Interviewer: A phenylalanine on a helix marks the site on our target, a cytochrome c from a Gammaproteobacteria bacterium.

The target sequence, possibly one domain of the protein, is: MRFTFSPCRRTEPLRFALATTCWAALEAASAAAAAGLGDGLYSSEQAARGAEAYRATCSSCHALDLRGNSNSPGLRGIGFLFVWEGRSLGEFYTQMRTTMPQESPGSLTEGQYLDILAYILEQNEYPAGDADLANASGELDTVVISTP

The starting minibinder, 75 residues long, is: NMSYKEYIELLIRKGGKLIRRLEKIKKMSRKTRRKLRRLKELHREIKASPDPSDELEIEFEEVADEILRDLGLSQ

This is the structural model for those sequences.
């Protein structure tokens, strides 16, 4: 039986602020001049580092093909998009950084989390570009996760 | 954060939206059209079940990904 990333029990509620994904239900291009996932936001070299970091720390709970298993959610394909489409890449990054690895949340460096994010983007077939993915000024918060 | 029940509710809603968008595509191979019919069957079964099996959920996602790949909308 496969569960999507279901509950850590008792997560004392991050009362999420209702960051109601704001108008993210926008099926049309909604971003006004914001960088998009089709613009090449990560480098192939970064994704390669991310693949190694993913294998070393994430693949025991997530499958090597990113589809997930009974205890861990999928990180690619339509299941990923059903959860994340319309939300910002910054939201995904923050959740990954603050909850993963489950045994030691937040234990990787920011660079390692960004490398893993680049790998996940590559595996979801977003194009690479010339520069590494960065978030020093919160740039990811303006990137909307879109379907094709 | 998100429970299985909540994910199934999203799948039903966003899967239905996806199906309606796919139904508007006029040029589609016979193979891909059969996959769309299967996707619609799976969607109905998931909607009708109070506790859909993991197998149904997994097959729905796999068929959807195959259709999108066939149409060049995802690789």
């Amino acid at each position: 039986m496969r569960f999507t990333f279901s509950p850590c029990r008792r997560t004392e509620p991050l009362r999420f602020a209702l960051a109601t994904t704001c108008w993210a239900a926008l099926e049309a291009a909604s971003a006004a001049a914001a960088a998009g996932l089709g613009d090449g936001l990560y480098s192939s070299e970064q994704a390669a580092r991310g693949a190694e970091a993913y294998r070393a720390t994430c693949s025991s709970c997530h499958a090597l093909d990113l589809r997930g298993n009974s205890n861990s959610p999928g990180l690619r394909g339509i299941g990923f998009l059903f959860v994340w489409e319309g939300r910002s890449l910054g939201e995904f990054y923050t959740q990954m950084r603050t909850t993963m690895p489950q045994e030691s949340p937040g234990s990787l460096t920011e660079g390692q989390y960004l490398d893993i994010l680049a790998y996940i983007l590559e595996q979801n077939e977003y194009p690479a570009g010339d520069a590494d993915l960065a978030n020093a000024s919160g740039e990811l918060d303006t990137v909307v996760i879109s379907t094709p | 954060n998100m429970s299985y029940k909540e994910y199934i509710e999203l799948l039903i809603r966003k899967g239905g939206k996806l199906i309606r968008r796919l139904e508007k595509i006029k040029k589609m191979s016979r193979k891909t059209r059969r996959k769309l019919r299967r996707l619609k069957e799976l969607h109905r079964e998931i909607k009708a079940s109070p506790d859909p099996s993991d197998e149904l959920e997994i097959e729905f996602e796999e068929v959807a990904d195959e259709i999108l790949r066939d149409l060049g909308l995802s690789q």

How do they meet?

Designer: That phenylalanine is the target's F82, and the binder surrounds it with Y7, L11 and K14 from helix 1 and F60 from helix 3. The target's I78 lies against the binder's L18, E61, A64 and D65, and D65 also forms a salt bridge with the target's R67. All structures and outcomes here come from computational prediction, not from laboratory measurement.

Interviewer: Each trial makes a swap in the running best, initially the starting design. What does L11V do in helix 1?

Designer: It ranks lower. L11 rests against the target's F82, and with valine there is no reliable predicted pose. Valine is shorter and less suited to helices, so it may fail to reach the ring or may loosen the helix.

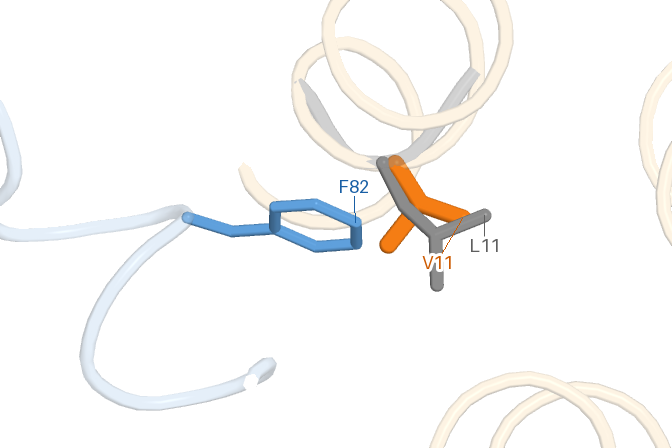
L11V laid onto the earlier pose beside target F82, with the old side chain gray, the new one orange and the target's residues blue. Here and below, any dashes link polar atoms that lie close in one sampled model; the description keeps to bonds found in a majority of the models.

Interviewer: What about K17R, in the same helix?

Designer: That is predicted to bind worse. K17 has no stable contact with the target and arginine keeps its positive charge, yet the binder's placement becomes uncertain. The contacts don't explain this result.

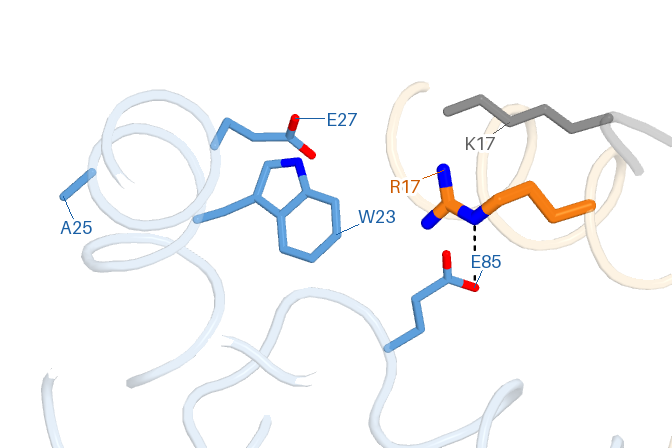
K17R, shown with target W23, A25, E27 and E85.

Interviewer: How does A64P fare in helix 3?

Designer: It ranks below the running best. Alanine's methyl group sits against the target's I78, while the proline variant has no dependable pose. Proline lacks the backbone hydrogen that a helix uses for hydrogen bonding, so it probably distorts this stretch.

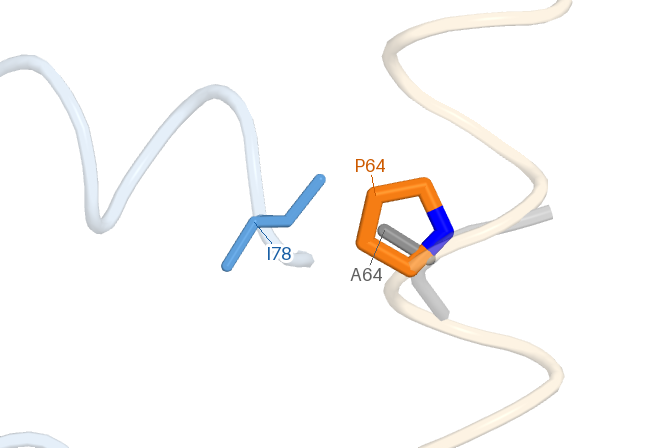
A64P laid onto the earlier pose, with target I78.

Interviewer: And S74E, in the loop at the binder's tail?

Designer: Predicted binding is worse. S74 only grazes the target's E125, and the variant cannot be placed with confidence. Repulsion between the new glutamate and E125 is a plausible cause.

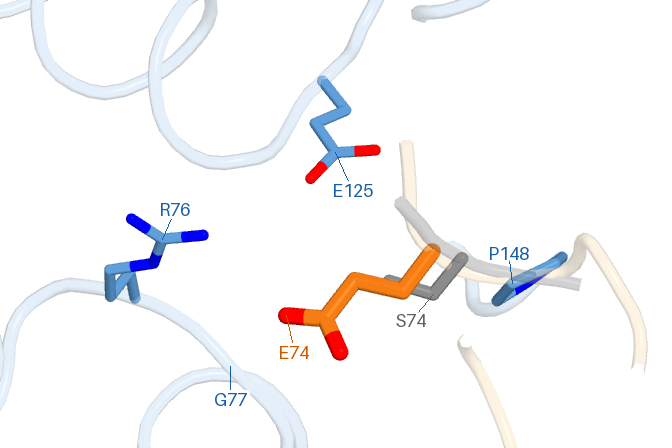
S74E laid onto the earlier pose, with target R76, G77, E125 and P148.

Interviewer: Back in helix 1, what happens with Y7D?

Designer: The design ranks lower. Y7 lays its side chain against the target's F82 and V83, and with aspartate no clear pose emerges. A short, charged group is probably a poor cover for that hydrophobic patch.

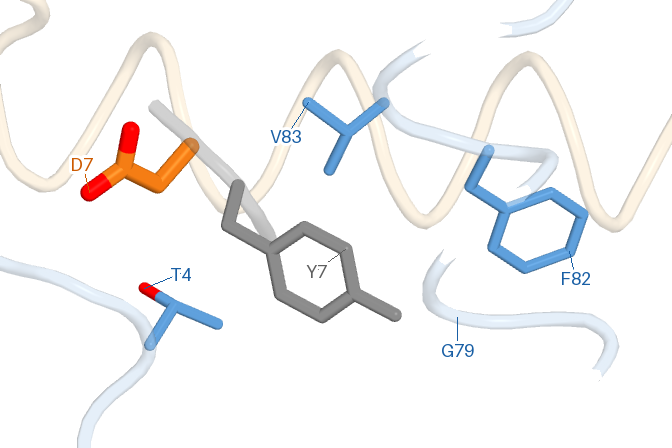
Y7D laid onto the earlier pose, with target T4, G79, F82 and V83.

Interviewer: What comes of L10F, a turn along that helix?

Designer: It is predicted to bind worse. L10 lightly brushes the target's F82 and V83, whereas phenylalanine leaves the pose in doubt. Both are hydrophobic, so the larger, rigid ring may simply be the wrong shape here.

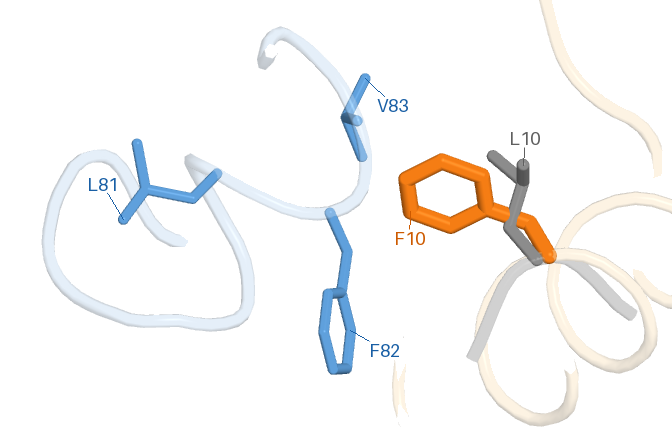
L10F laid onto the earlier pose, with target L81, F82 and V83.

Interviewer: Where does L11Y land?

Designer: Lower than the running best. Leucine's packing against the target's F82 gives way to an unreliable pose. Since the smaller valine and the larger, more polar tyrosine both lose, I infer that this position favors leucine's particular size and shape.

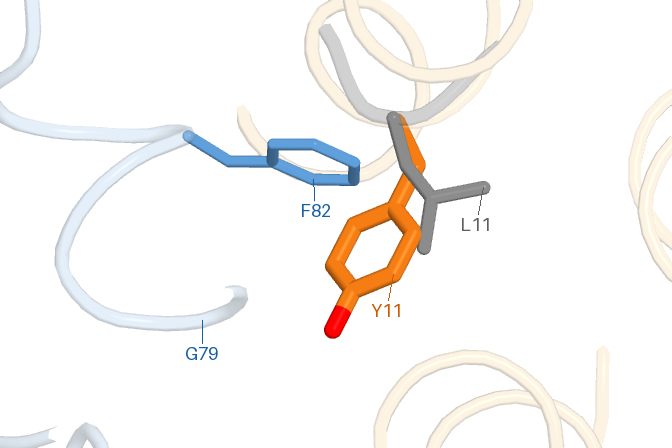
L11Y, shown with target G79 and F82.

Interviewer: What does A64K do?

Designer: It ranks lower. Alanine fits against the target's I78, but the lysine variant has no convincing placement. Lysine is comfortable in helices, unlike proline, so the likelier trouble is a long, charged side chain in a tight, nonpolar spot.

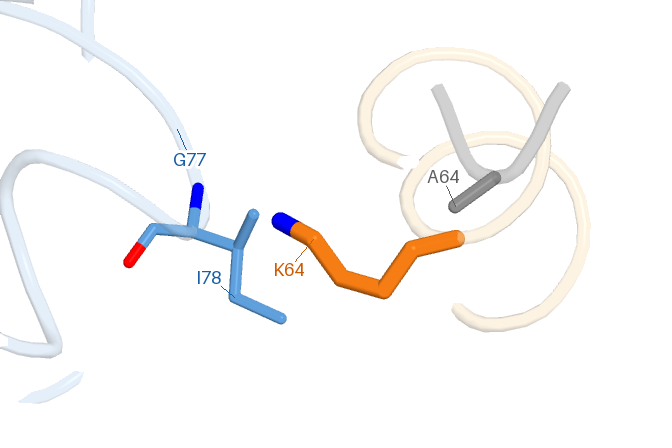
A64K, shown with target G77 and I78.

Interviewer: How about Y7N?

Designer: The prediction is for worse binding. Once more the pose is uncertain without tyrosine against the target's F82 and V83. Asparagine is neutral, so charge alone cannot account for both losses at this position. The missing aromatic ring is the more likely common cause.

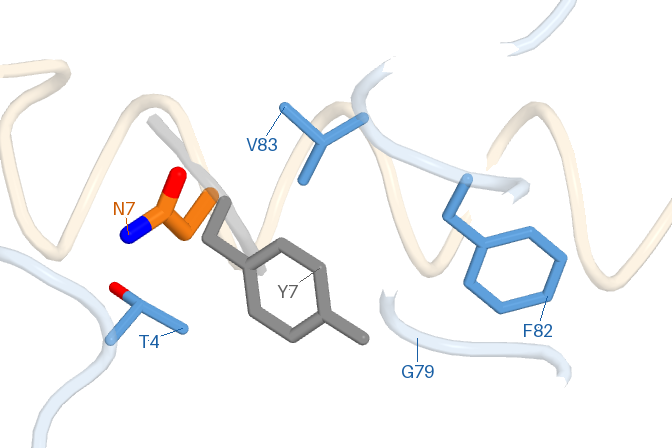
Y7N laid onto the earlier pose, with target T4, G79, F82 and V83.

Interviewer: And L22F, farther along helix 1?

Designer: It ranks higher and becomes the running best. Neither leucine nor phenylalanine here keeps a contact with the target, so the gain has no direct explanation at the interface. The ring might adjust how the binder's own helices pack, but that is conjecture.

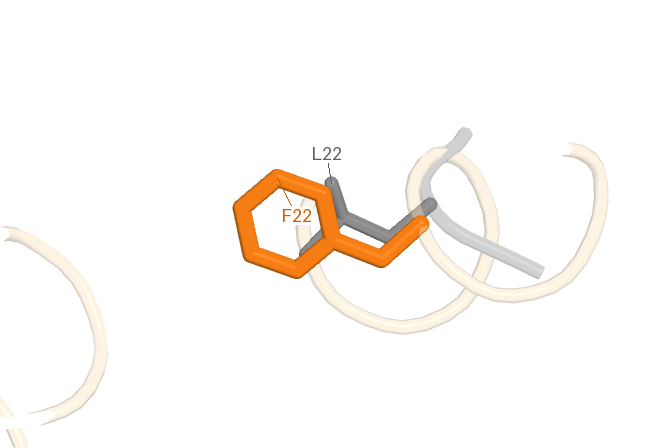
L22F, with no target residue close enough to be drawn.

Interviewer: With L22F carried forward, what does K14W do in helix 1?

Designer: It ranks far lower. K14 both lies against the target's F82 and hydrogen bonds to its backbone, and the tryptophan variant has no trustworthy pose. Lysine offers a flexible, nonpolar stem with a hydrogen bond donor at its tip, a geometry that a bulky ring probably cannot reproduce.

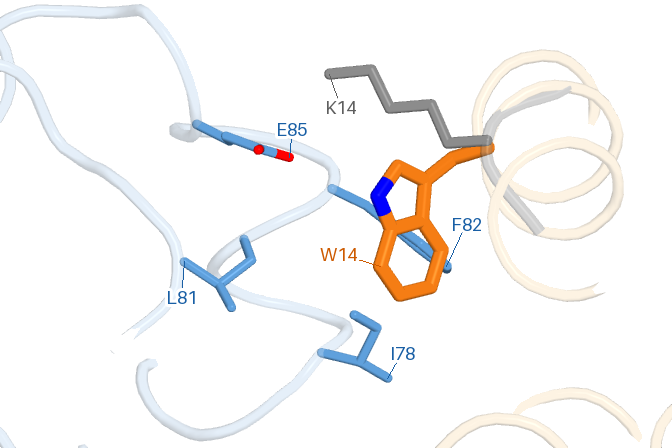
K14W laid onto the earlier pose, with target I78, L81, F82 and E85.

Interviewer: What is the outcome for A64S?

Designer: It is predicted to bind much worse. In the running best, A64 only skims the target's I78, yet adding a hydroxyl leaves the pose unresolved. Taken with proline and lysine, this suggests a need for something small, nonpolar and helix-friendly, perhaps partly for the binder's own fold.

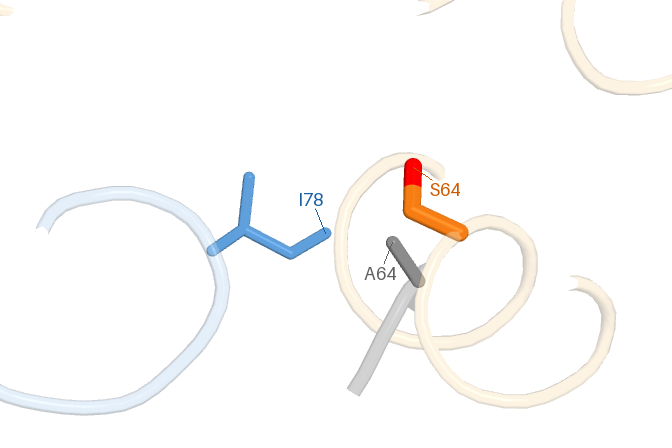
A64S, shown with target I78.

Interviewer: How does E61S compare, a turn earlier in helix 3?

Designer: It ranks lower. E61 packs against the target's I78, while serine makes only glancing contact with I78 and R67. The binder's Y7 also loses its packing with the target's F82. Glutamate's longer carbon stem seems to supply useful surface, despite its charged tip.

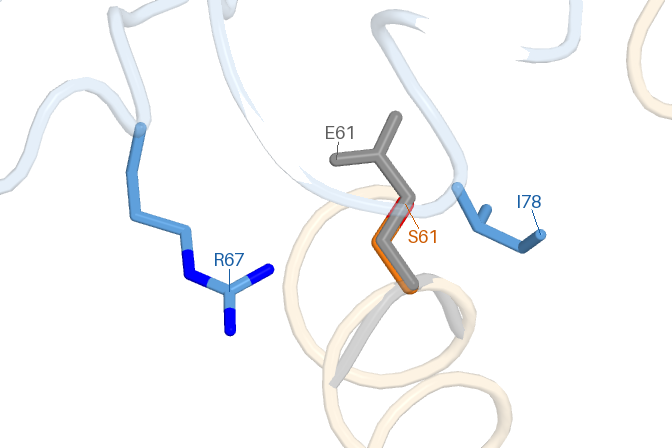
E61S with the old binder laid onto the new pose, beside target R67 and I78.

Interviewer: What about D54P, near the start of helix 3?

Designer: It ranks about level, so the running best stays. Aspartate and proline each just brush the target's S70, although the pose shifts and the binder's Y4 stops packing against that serine. Proline is often tolerated in a helix's first turn, which may explain the contrast with A64P.

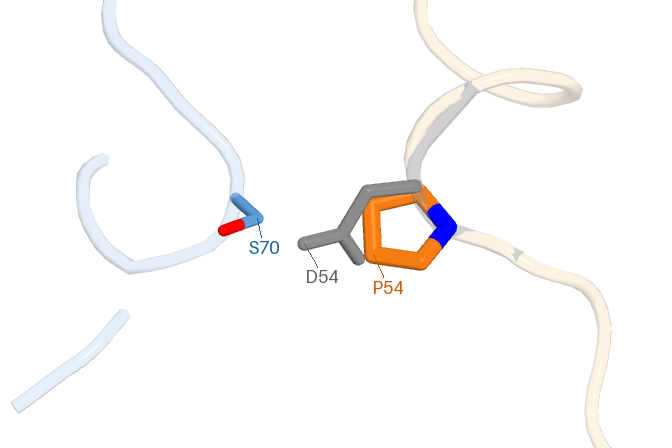
D54P with the old binder laid onto the new pose, beside target S70.

Interviewer: What happens with L10A in helix 1?

Designer: Predicted binding is far worse. In the running best, L10 rests against the target's V83, and with alanine the binder finds no reliable placement. Alanine probably leaves a gap where phenylalanine may have been too bulky, which points to a medium-sized hydrophobic side chain.

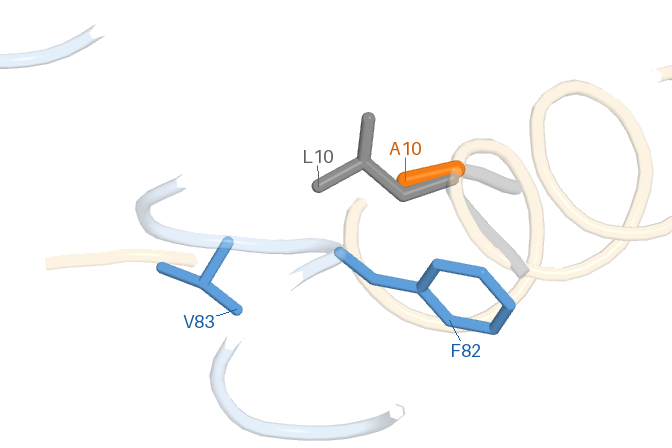
L10A laid onto the earlier pose, with target F82 and V83.

Interviewer: And E57R, in helix 3?

Designer: It ranks far higher and joins L22F in the running best. E57 has no lasting contact with the target, but arginine hydrogen bonds to the backbone of R67 and G68 in a target loop. Its neighbors gain too: the binder's D54 packs against the target's N69 and hydrogen bonds to the backbone of S70, and the binder's I58 settles against the target's R67. Arginine can donate hydrogen bonds to backbone carbonyls, which glutamate cannot, and that plausibly anchors this end of the helix to the loop.

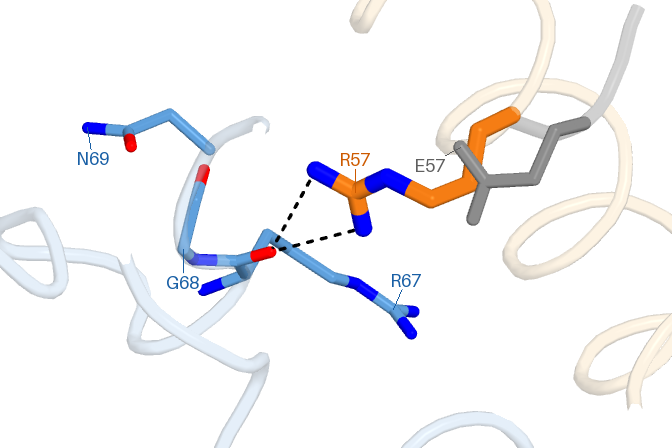
E57R, shown with target R67, G68 and N69.

Interviewer: What does E62Q do in that same helix?

Designer: The ranking is essentially unchanged, and the swap is not kept. Glutamate and glutamine both make only faint contact with the target's R67, so this charge appears to matter little. The binder's R57 loses its hydrogen bond to the backbone of the target's G68, at no clear cost.

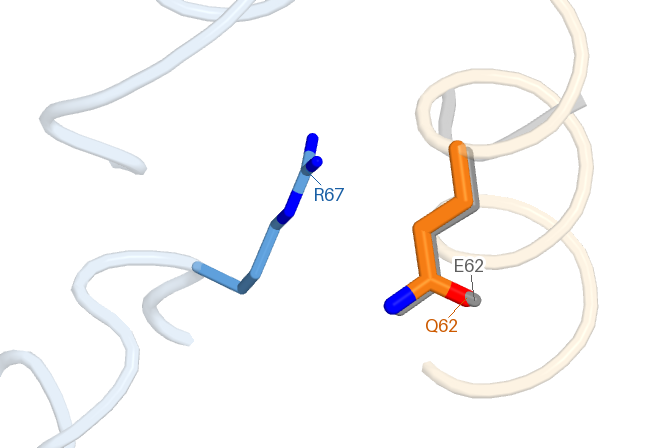
E62Q, shown with target R67.

Interviewer: Which design is best overall?

Designer: L22F+E57R, which has a confidently modelled interface and is predicted to bind far better than the start.

Its sequence is: NMSYKEYIELLIRKGGKLIRRFEKIKKMSRKTRRKLRRLKELHREIKASPDPSDELRIEFEEVADEILRDLGLSQ

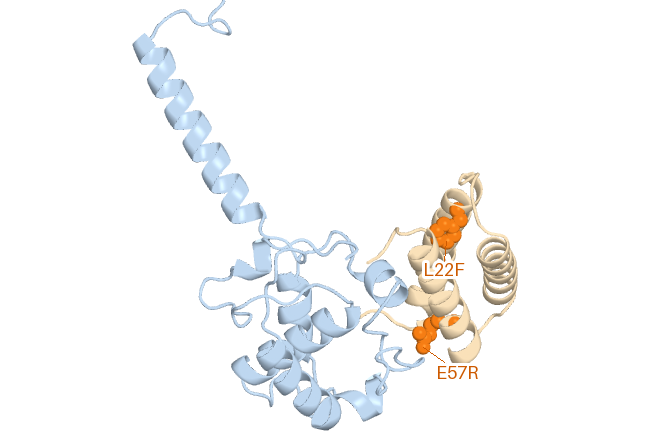
The whole final complex, with the target pale blue, the binder pale orange and the side chains changed by L22F+E57R as orange spheres.

Interviewer: So what does this target want from a binder?

Designer: The predictions favor a closely fitted hydrophobic cover over the target's F82 and V83. On the binder, that means an aromatic ring at 7, leucines at 10 and 11, and a lysine at 14 that both packs and reaches the target's backbone. Beside the target's I78, they favor alanine at binder position 64 and glutamate's length at 61. The binder's L18, F60 and salt-bridging D65 also line the interface, though no swap tests them.

At the target's loop from R67 to S70, they favor hydrogen bonds to the backbone, with arginine as a long donor at binder position 57. Away from the interface, they prefer phenylalanine to leucine at 22.

What they disfavor in the binder is a short polar residue at 7, shrinking or enlarging the leucines at 10 and 11, tryptophan at 14, serine at 61, and proline, charge or a hydroxyl at 64. K17R and S74E rank lower as well, so a position with little target contact is not automatically free to change.